# A nanobody against a DUF4376 protein

An isoleucine sat on a strand at the heart of this site, with helices and an aspartate-bearing loop nearby. It belonged to our target, a DUF4376 domain-containing protein from Deefgea, possibly represented by just one domain. The binder was a 113-residue nanobody. All structures, and all verdicts on whether binding rose, fell or held, came from computation rather than measurement.

The target sequence: MDYFFYDLSTGEVTQVGQTSPEVFEVMVYAGRQKVAGVAKVGQRYIDGVLVDVVPVVTREHIAAKIADTRWQYETGGTIWQGKPVNTERDAVALLKMAVDDGRSSGIWPPEWKLDDGVFYPLSAGDYESLRVAVRVHIQAAFAWEATELQRLASVADADLSHFTMAQFGAVL

The starting nanobody: DVQLVESGGGLVQPGGSLRLSCAASESITDNNNMAWYRQGPGEQRELVAVIMRGNHIKYADSVKGRFTISRDNAKNMVYLLMSNLRPEDTAVYYCNRGFRGPWGQGTQVTVSS

Numbering runs sequentially along each chain, not by an antibody scheme. That isoleucine was I79, and the binder initially surrounded it with framework L47 and CDR2 residues V50, M52 and K58. From CDR3, F99 and R100 met the target's D116. Each trial mutated the baseline, meaning the best binder up to that point.

## Trial 1: positions 54 and 56

With G to L at position 54 and H to N at position 56, predicted engagement with the target intensified. Glycine had only grazed the target's Q72, whereas leucine lay against T69, Q72, Y73 and F168. Asparagine kept histidine's contact with Y73 but gave up F168. Elsewhere, binder M52 lost target I79, and binder R53 lost a hydrogen bond to the T75 backbone. Covering aromatic surface with leucine plausibly outweighed those losses, though neither mutation was tested alone. Both entered the baseline.

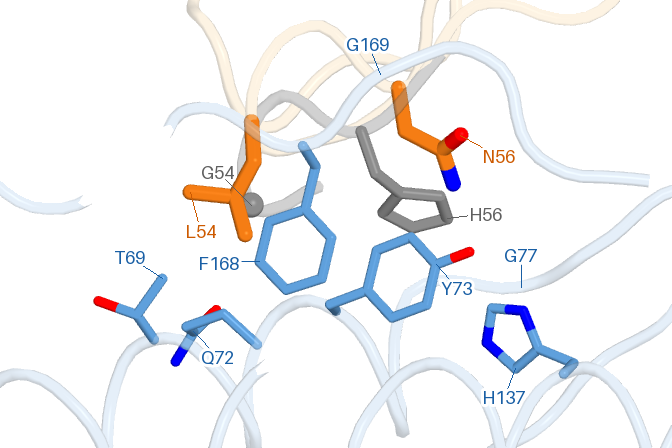
G to L at position 54 and H to N at position 56 near target T69, Q72, Y73 and F168, with old side chains gray, new ones orange and target residues blue. Only one of the repeated predictions is pictured each time, with dashes for its possible hydrogen bonds; the description keeps to bonds found in a majority of the models.

## Trial 2: positions 58 and 100

Once K to Q at position 58 and R to S at position 100 were introduced, the nanobody became a weaker predicted binder. Glutamine stayed against the target's I79. In this baseline, arginine had hydrogen-bonded to the D115 backbone and rested on D116 and G117, while serine merely brushed D116. Lost reach seemed the likelier cause, and the pair was dropped.

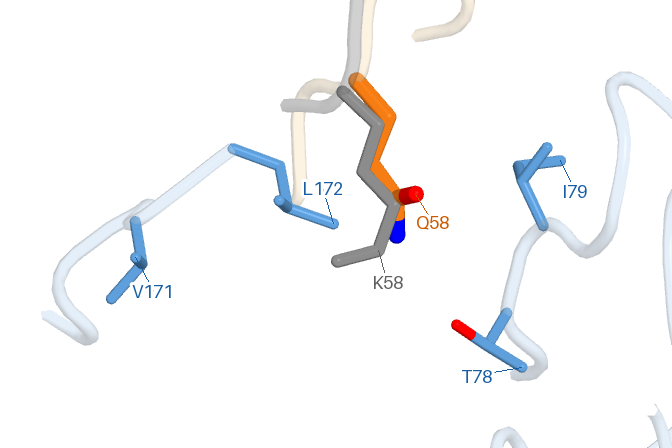
K to Q at position 58, with target T78 and I79.

## Trial 3: position 99

Under F to L at position 99, the modelled interaction was strongly disfavoured. Phenylalanine had lain against the target's P84 and D116; with leucine, no reliable arrangement of the complex emerged. Aromatic rings stack well on proline, so hydrophobicity alone may not have sufficed. F99 stayed.

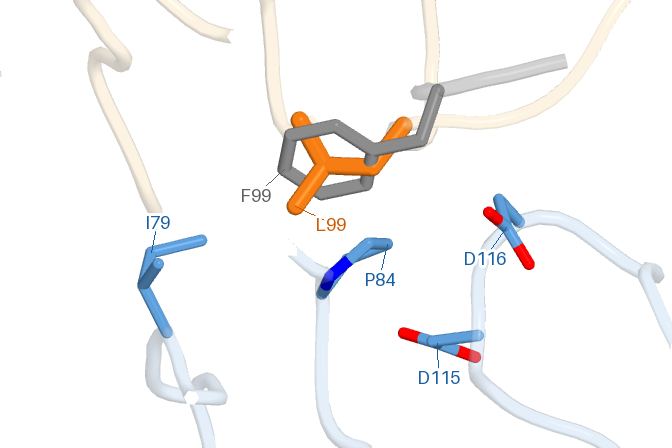
F to L at position 99, with target P84 and D116.

## Trial 4: positions 50 and 99

With V to I at position 50 and F to I at position 99, predicted engagement faded sharply. Valine had touched the target's I79, and phenylalanine P84 and D116, but this variant could not be placed with confidence. Losing the ring again might have been enough, which left isoleucine at 50 unjudged. Neither was kept.

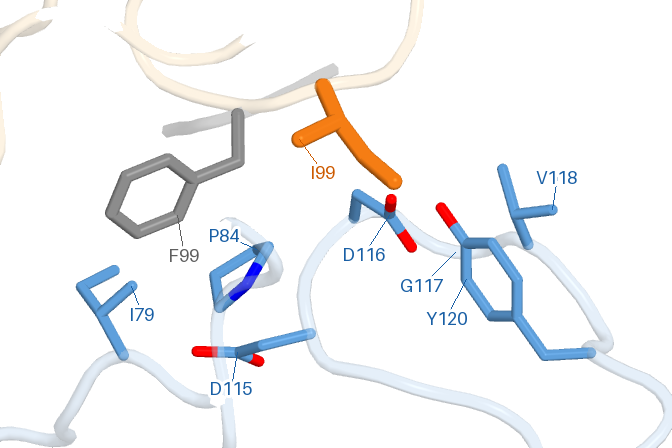
F to I at position 99, laid onto the earlier design's pose, with target P84 and D116.

## Trial 5: position 100

Once R to G at position 100 was introduced, the nanobody was predicted to bind far more weakly. Arginine's hold on the target loop from D115 to G117 gave way to an uncertain pose. Glycine offers no side chain and may also have loosened CDR3. Arginine remained.

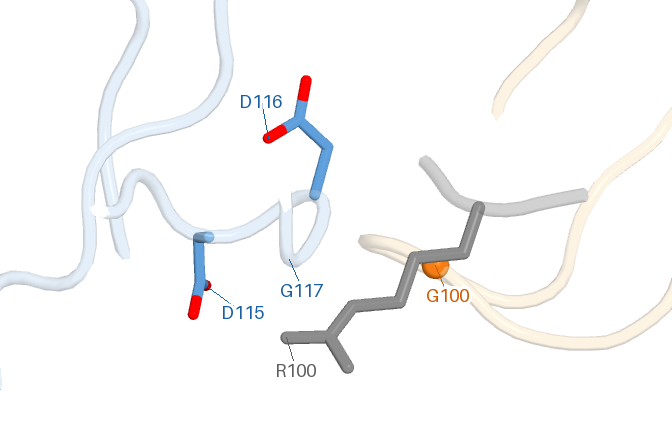
R to G at position 100, with target D115, D116 and G117.

## Trial 6: position 56

Under N to Y at position 56, the computed interaction was essentially unaffected. Asparagine had touched the target's Y73; tyrosine added H137 and F168, and binder L54 gained a backbone hydrogen bond to target Q167. So there was room for a ring, but the extra contacts brought no clear benefit. The baseline kept asparagine.

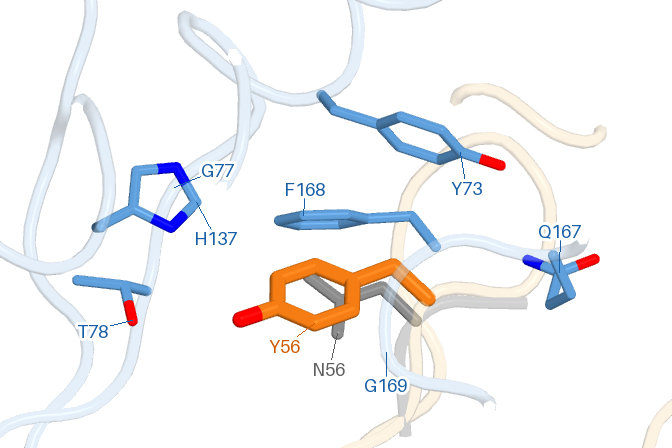
N to Y at position 56, with target Y73, H137 and F168.

## Trial 7: positions 54 and 58

With L to G at position 54 and K to A at position 58, predicted engagement fell steeply. Leucine had covered the target's T69, Q72, Y73 and F168, and lysine had leaned on I79. Trimming both left no dependable pose, presumably because too much nonpolar surface disappeared at once. The baseline stood.

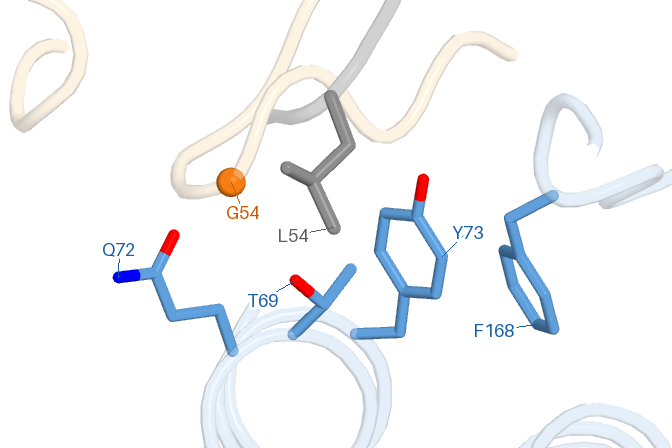
L to G at position 54, with target T69, Q72, Y73 and F168.

## Trial 8: positions 53 and 100

Once R to T at position 53 and R to K at position 100 were introduced, predicted binding weakened. Position 53 traded the target's G76 for Y73. Lysine formed a salt bridge with D115 but lost arginine's backbone hydrogen bond and its contacts with D116 and G117.

The effects spread. Binder N31 reached target Q72, binder N33 hydrogen-bonded to the G76 backbone, binder L54 exchanged Q72 for W144, and binder F99 left D116. A new salt bridge apparently could not pay for the whole rearrangement, and both mutations were discarded.

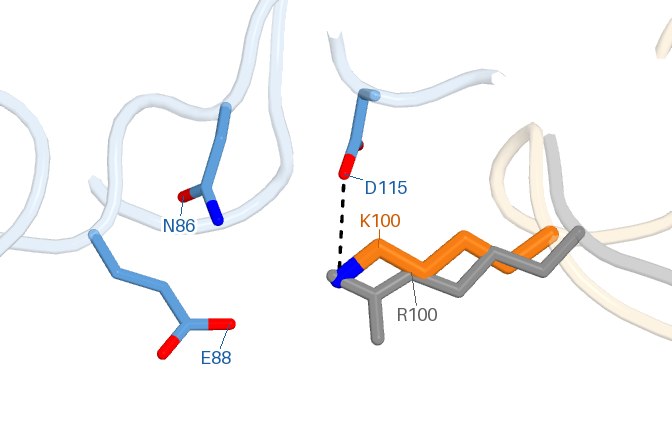
R to K at position 100, the old binder laid onto the new pose, with target N86, E88 and D115.

## Trial 9: positions 56 and 58

Under N to S at position 56 and K to I at position 58, the modelled interaction was disfavoured. Serine left the target's Y73 and only skimmed F168, while isoleucine took lysine's place against I79. The binder shifted, bringing its N33 into a hydrogen bond with the target's G76 backbone and its R53 against Q72. This trial could not separate the two mutations, and the baseline was unchanged.

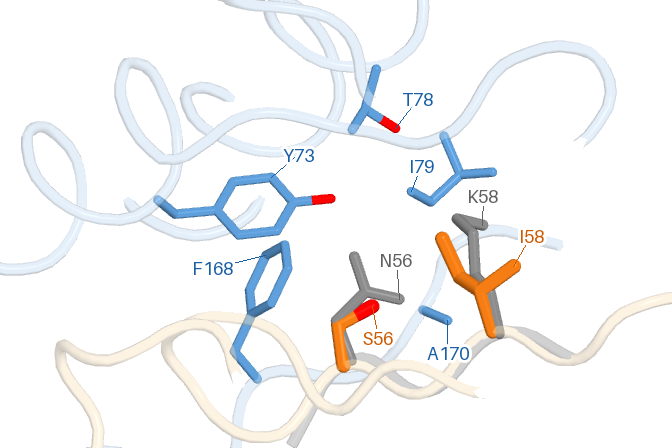
N to S at position 56 and K to I at position 58, the old binder laid onto the new pose, with target Y73, I79 and F168.

## Trial 10: position 56

With N to S at position 56 alone, predicted engagement faded sharply. Serine still touched the target's Y73, as asparagine had, so the contacts did not explain the drop. Since tyrosine had been tolerated, serine was perhaps too small. It was not kept.

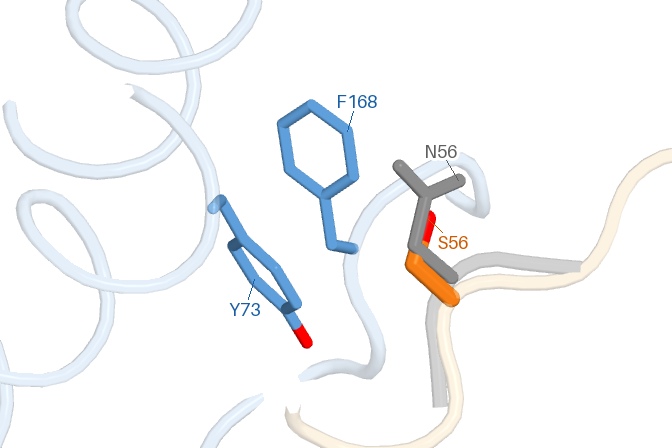
N to S at position 56, the old binder laid onto the new pose, with target Y73 and F168.

## Trial 11: positions 50 and 53

Once V to Y at position 50 and R to F at position 53 were introduced, the nanobody became a much weaker predicted binder. Valine had met the target's I79 and arginine G76, but the variant found no convincing placement. Either ring could have crowded the interface, and phenylalanine lacks arginine's hydrogen-bond donors. Both were set aside.

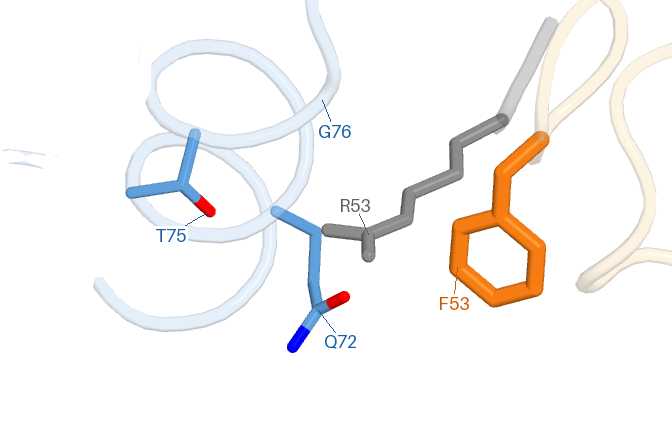
R to F at position 53, laid onto the earlier design's pose, with target Q72, T75 and G76.

## Trial 12: positions 50 and 55

Under V to L at position 50 and N to D at position 55, the computed interaction was heavily disfavoured. Valine had touched the target's I79, asparagine had made no consistent contact, and the new pose was unreliable. Extra bulk at 50 was one suspect, and a new negative charge facing an acid-rich target was another. Neither went forward.

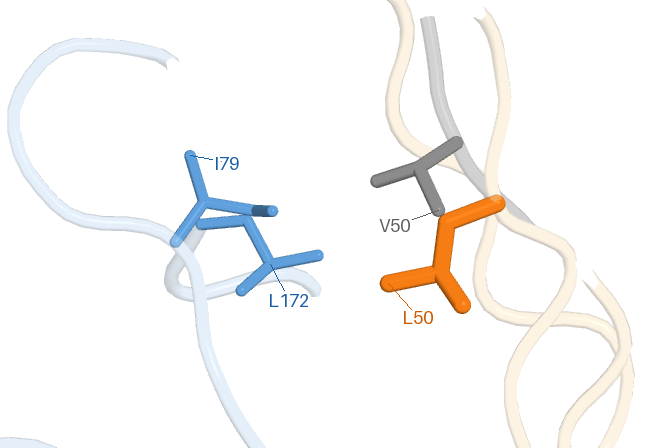
V to L at position 50, with target I79 and L172.

## Trial 13: position 58

With K to I at position 58 alone, predicted engagement intensified. Lysine had touched the target's I79; isoleucine covered T78 as well. Binder M52 regained I79, binder R53 met Q72, and binder L54 made a backbone hydrogen bond to Q167. A branched, uncharged side chain probably suited this nonpolar strand better, which pointed to serine as the liability in trial 9. I58 joined the baseline.

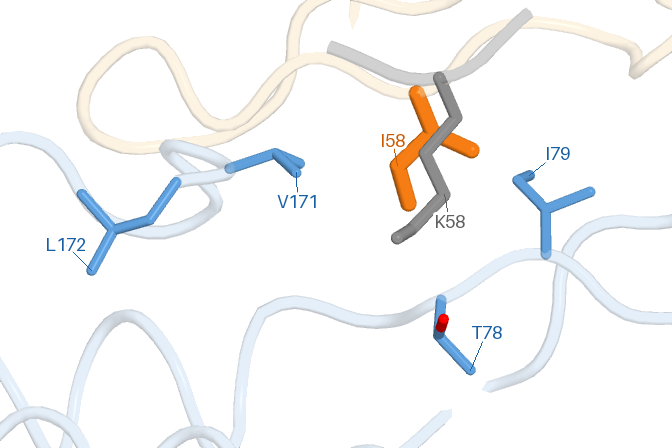
K to I at position 58, with target T78 and I79.

## Trial 14: position 52

Once M to V at position 52 was introduced, expected binding became far weaker. Methionine had stretched along the target's G77, T78 and I79, and with valine the complex could not be modelled reliably. A short side chain branching next to the backbone may have fitted poorly here. Valine was rejected.

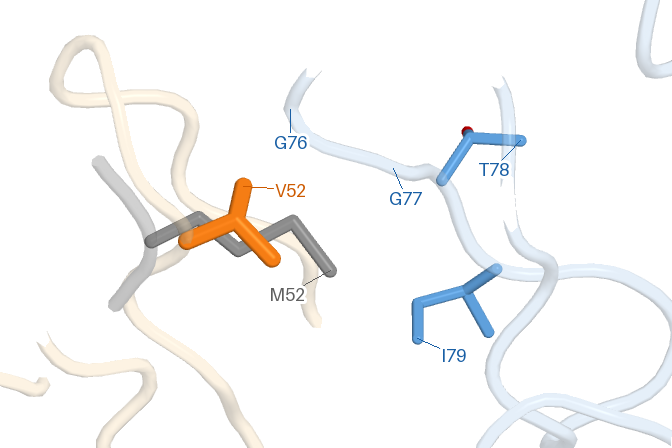
M to V at position 52, laid onto the earlier design's pose, with target G77, T78 and I79.

## Trial 15: position 100

Under R to L at position 100, the predicted interaction was disfavoured. In this baseline arginine rested on the target's D116, as did leucine, and binder F99 gained I79. Contacts alone did not account for the decline, though leucine offers an acidic loop neither charge nor hydrogen bonds. Arginine stayed.

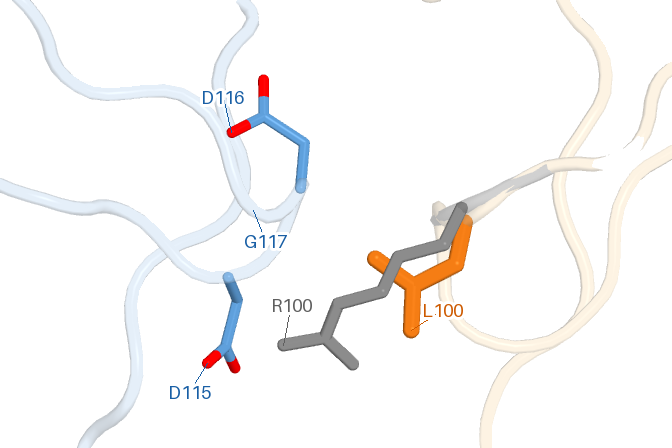
R to L at position 100, with target D115, D116 and G117.

## Trial 16: positions 50 and 52

With V to T at position 50 and M to L at position 52, modelled engagement strengthened. Threonine, nearly valine's shape, kept the contact with the target's I79. Leucine only brushed G76, G77 and T78, where methionine had pressed against G77, T78 and I79. The gain was not evident from these contacts, and neither mutation could be credited alone. Both entered the baseline.

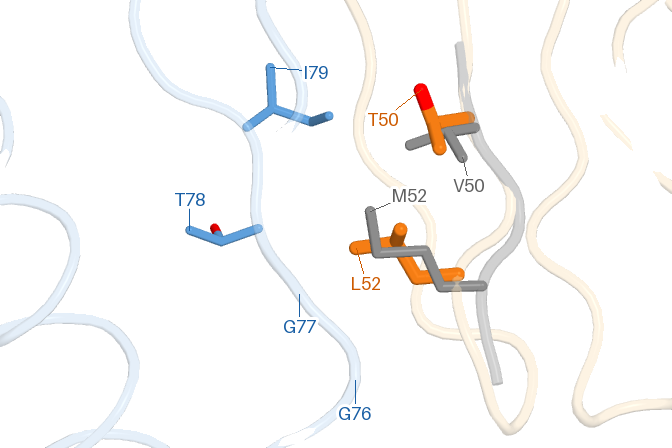
V to T at position 50 and M to L at position 52, with target G76, G77, T78 and I79.

## Trial 17: position 98

Once G to R at position 98 was introduced, the nanobody became a far weaker predicted binder. Glycine had just grazed the target's D115, yet placing a positive charge near that acid gave no trustworthy pose. Perhaps space was lacking, or CDR3 needed glycine's backbone freedom. G98 remained.

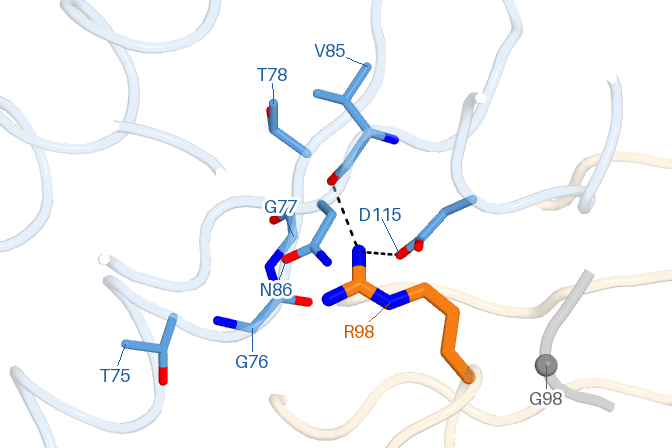
G to R at position 98, with target T78, N86 and D115.

## Trial 18: positions 54 and 99

Under L to I at position 54 and F to Y at position 99, the computed interaction was strongly disfavoured. Leucine had met the target's Q72 and Y73, with a backbone hydrogen bond to Q167, and phenylalanine had met P84 and D116. The variant's placement was uncertain. A moved branch or an added hydroxyl could have spoiled a close fit, and neither was retained.

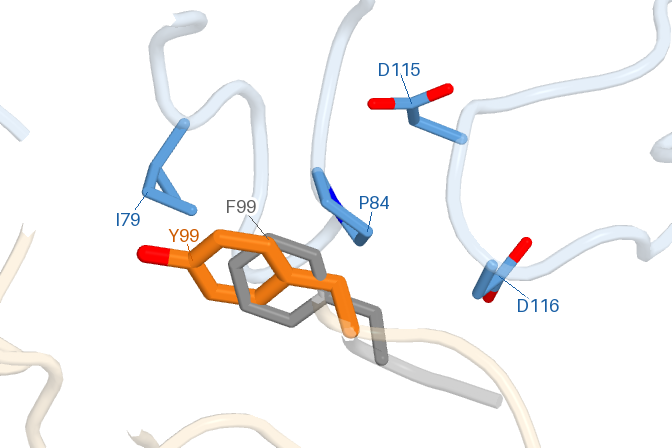
F to Y at position 99, with target P84 and D116.

## What this target wants

The best design was the baseline from trial 16, carrying T50, L52, L54, N56 and I58. It had a confidently modelled interface and was predicted to bind far better than the start.

Its sequence: DVQLVESGGGLVQPGGSLRLSCAASESITDNNNMAWYRQGPGEQRELVATILRLNNIIYADSVKGRFTISRDNAKNMVYLLMSNLRPEDTAVYYCNRGFRGPWGQGTQVTVSS

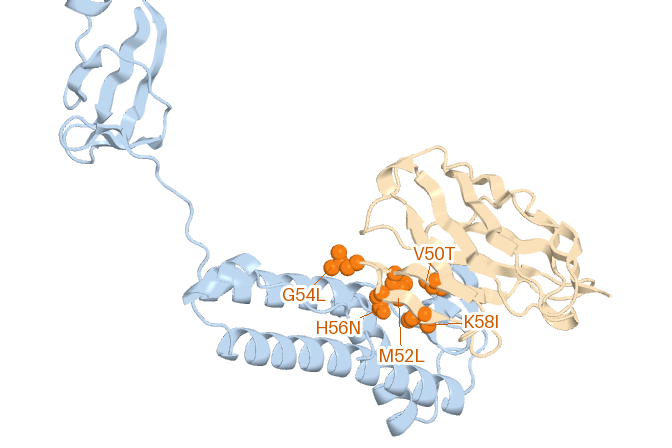
The whole final complex, with the target pale blue, the binder pale orange and side chains that differ from the start as orange spheres.

Around the target's I79, the predictions favoured a compact, largely nonpolar cover from binder L47, T50 and I58, with T50 arriving alongside L52. On the helical side, they favoured binder L54 against Q72 and Y73, while binder R53 hydrogen-bonded to Q72 and T75. Binder L54 and N55 made backbone hydrogen bonds to target Q167. Position 56, finally against target F168, accepted asparagine or tyrosine.

In CDR3, the predictions favoured glycine at 98, phenylalanine at 99 against the target's P84 and D116, and arginine at 100 along D116 and G117, despite the like charge of target K113 nearby.

They argued against valine at 52, serine at 56, arginine at 98, an aliphatic residue at 99 and every replacement tried at 100. Larger residues at 50 also fared badly, though always alongside another mutation. Overall, they favoured a close fit over merely adding contacts.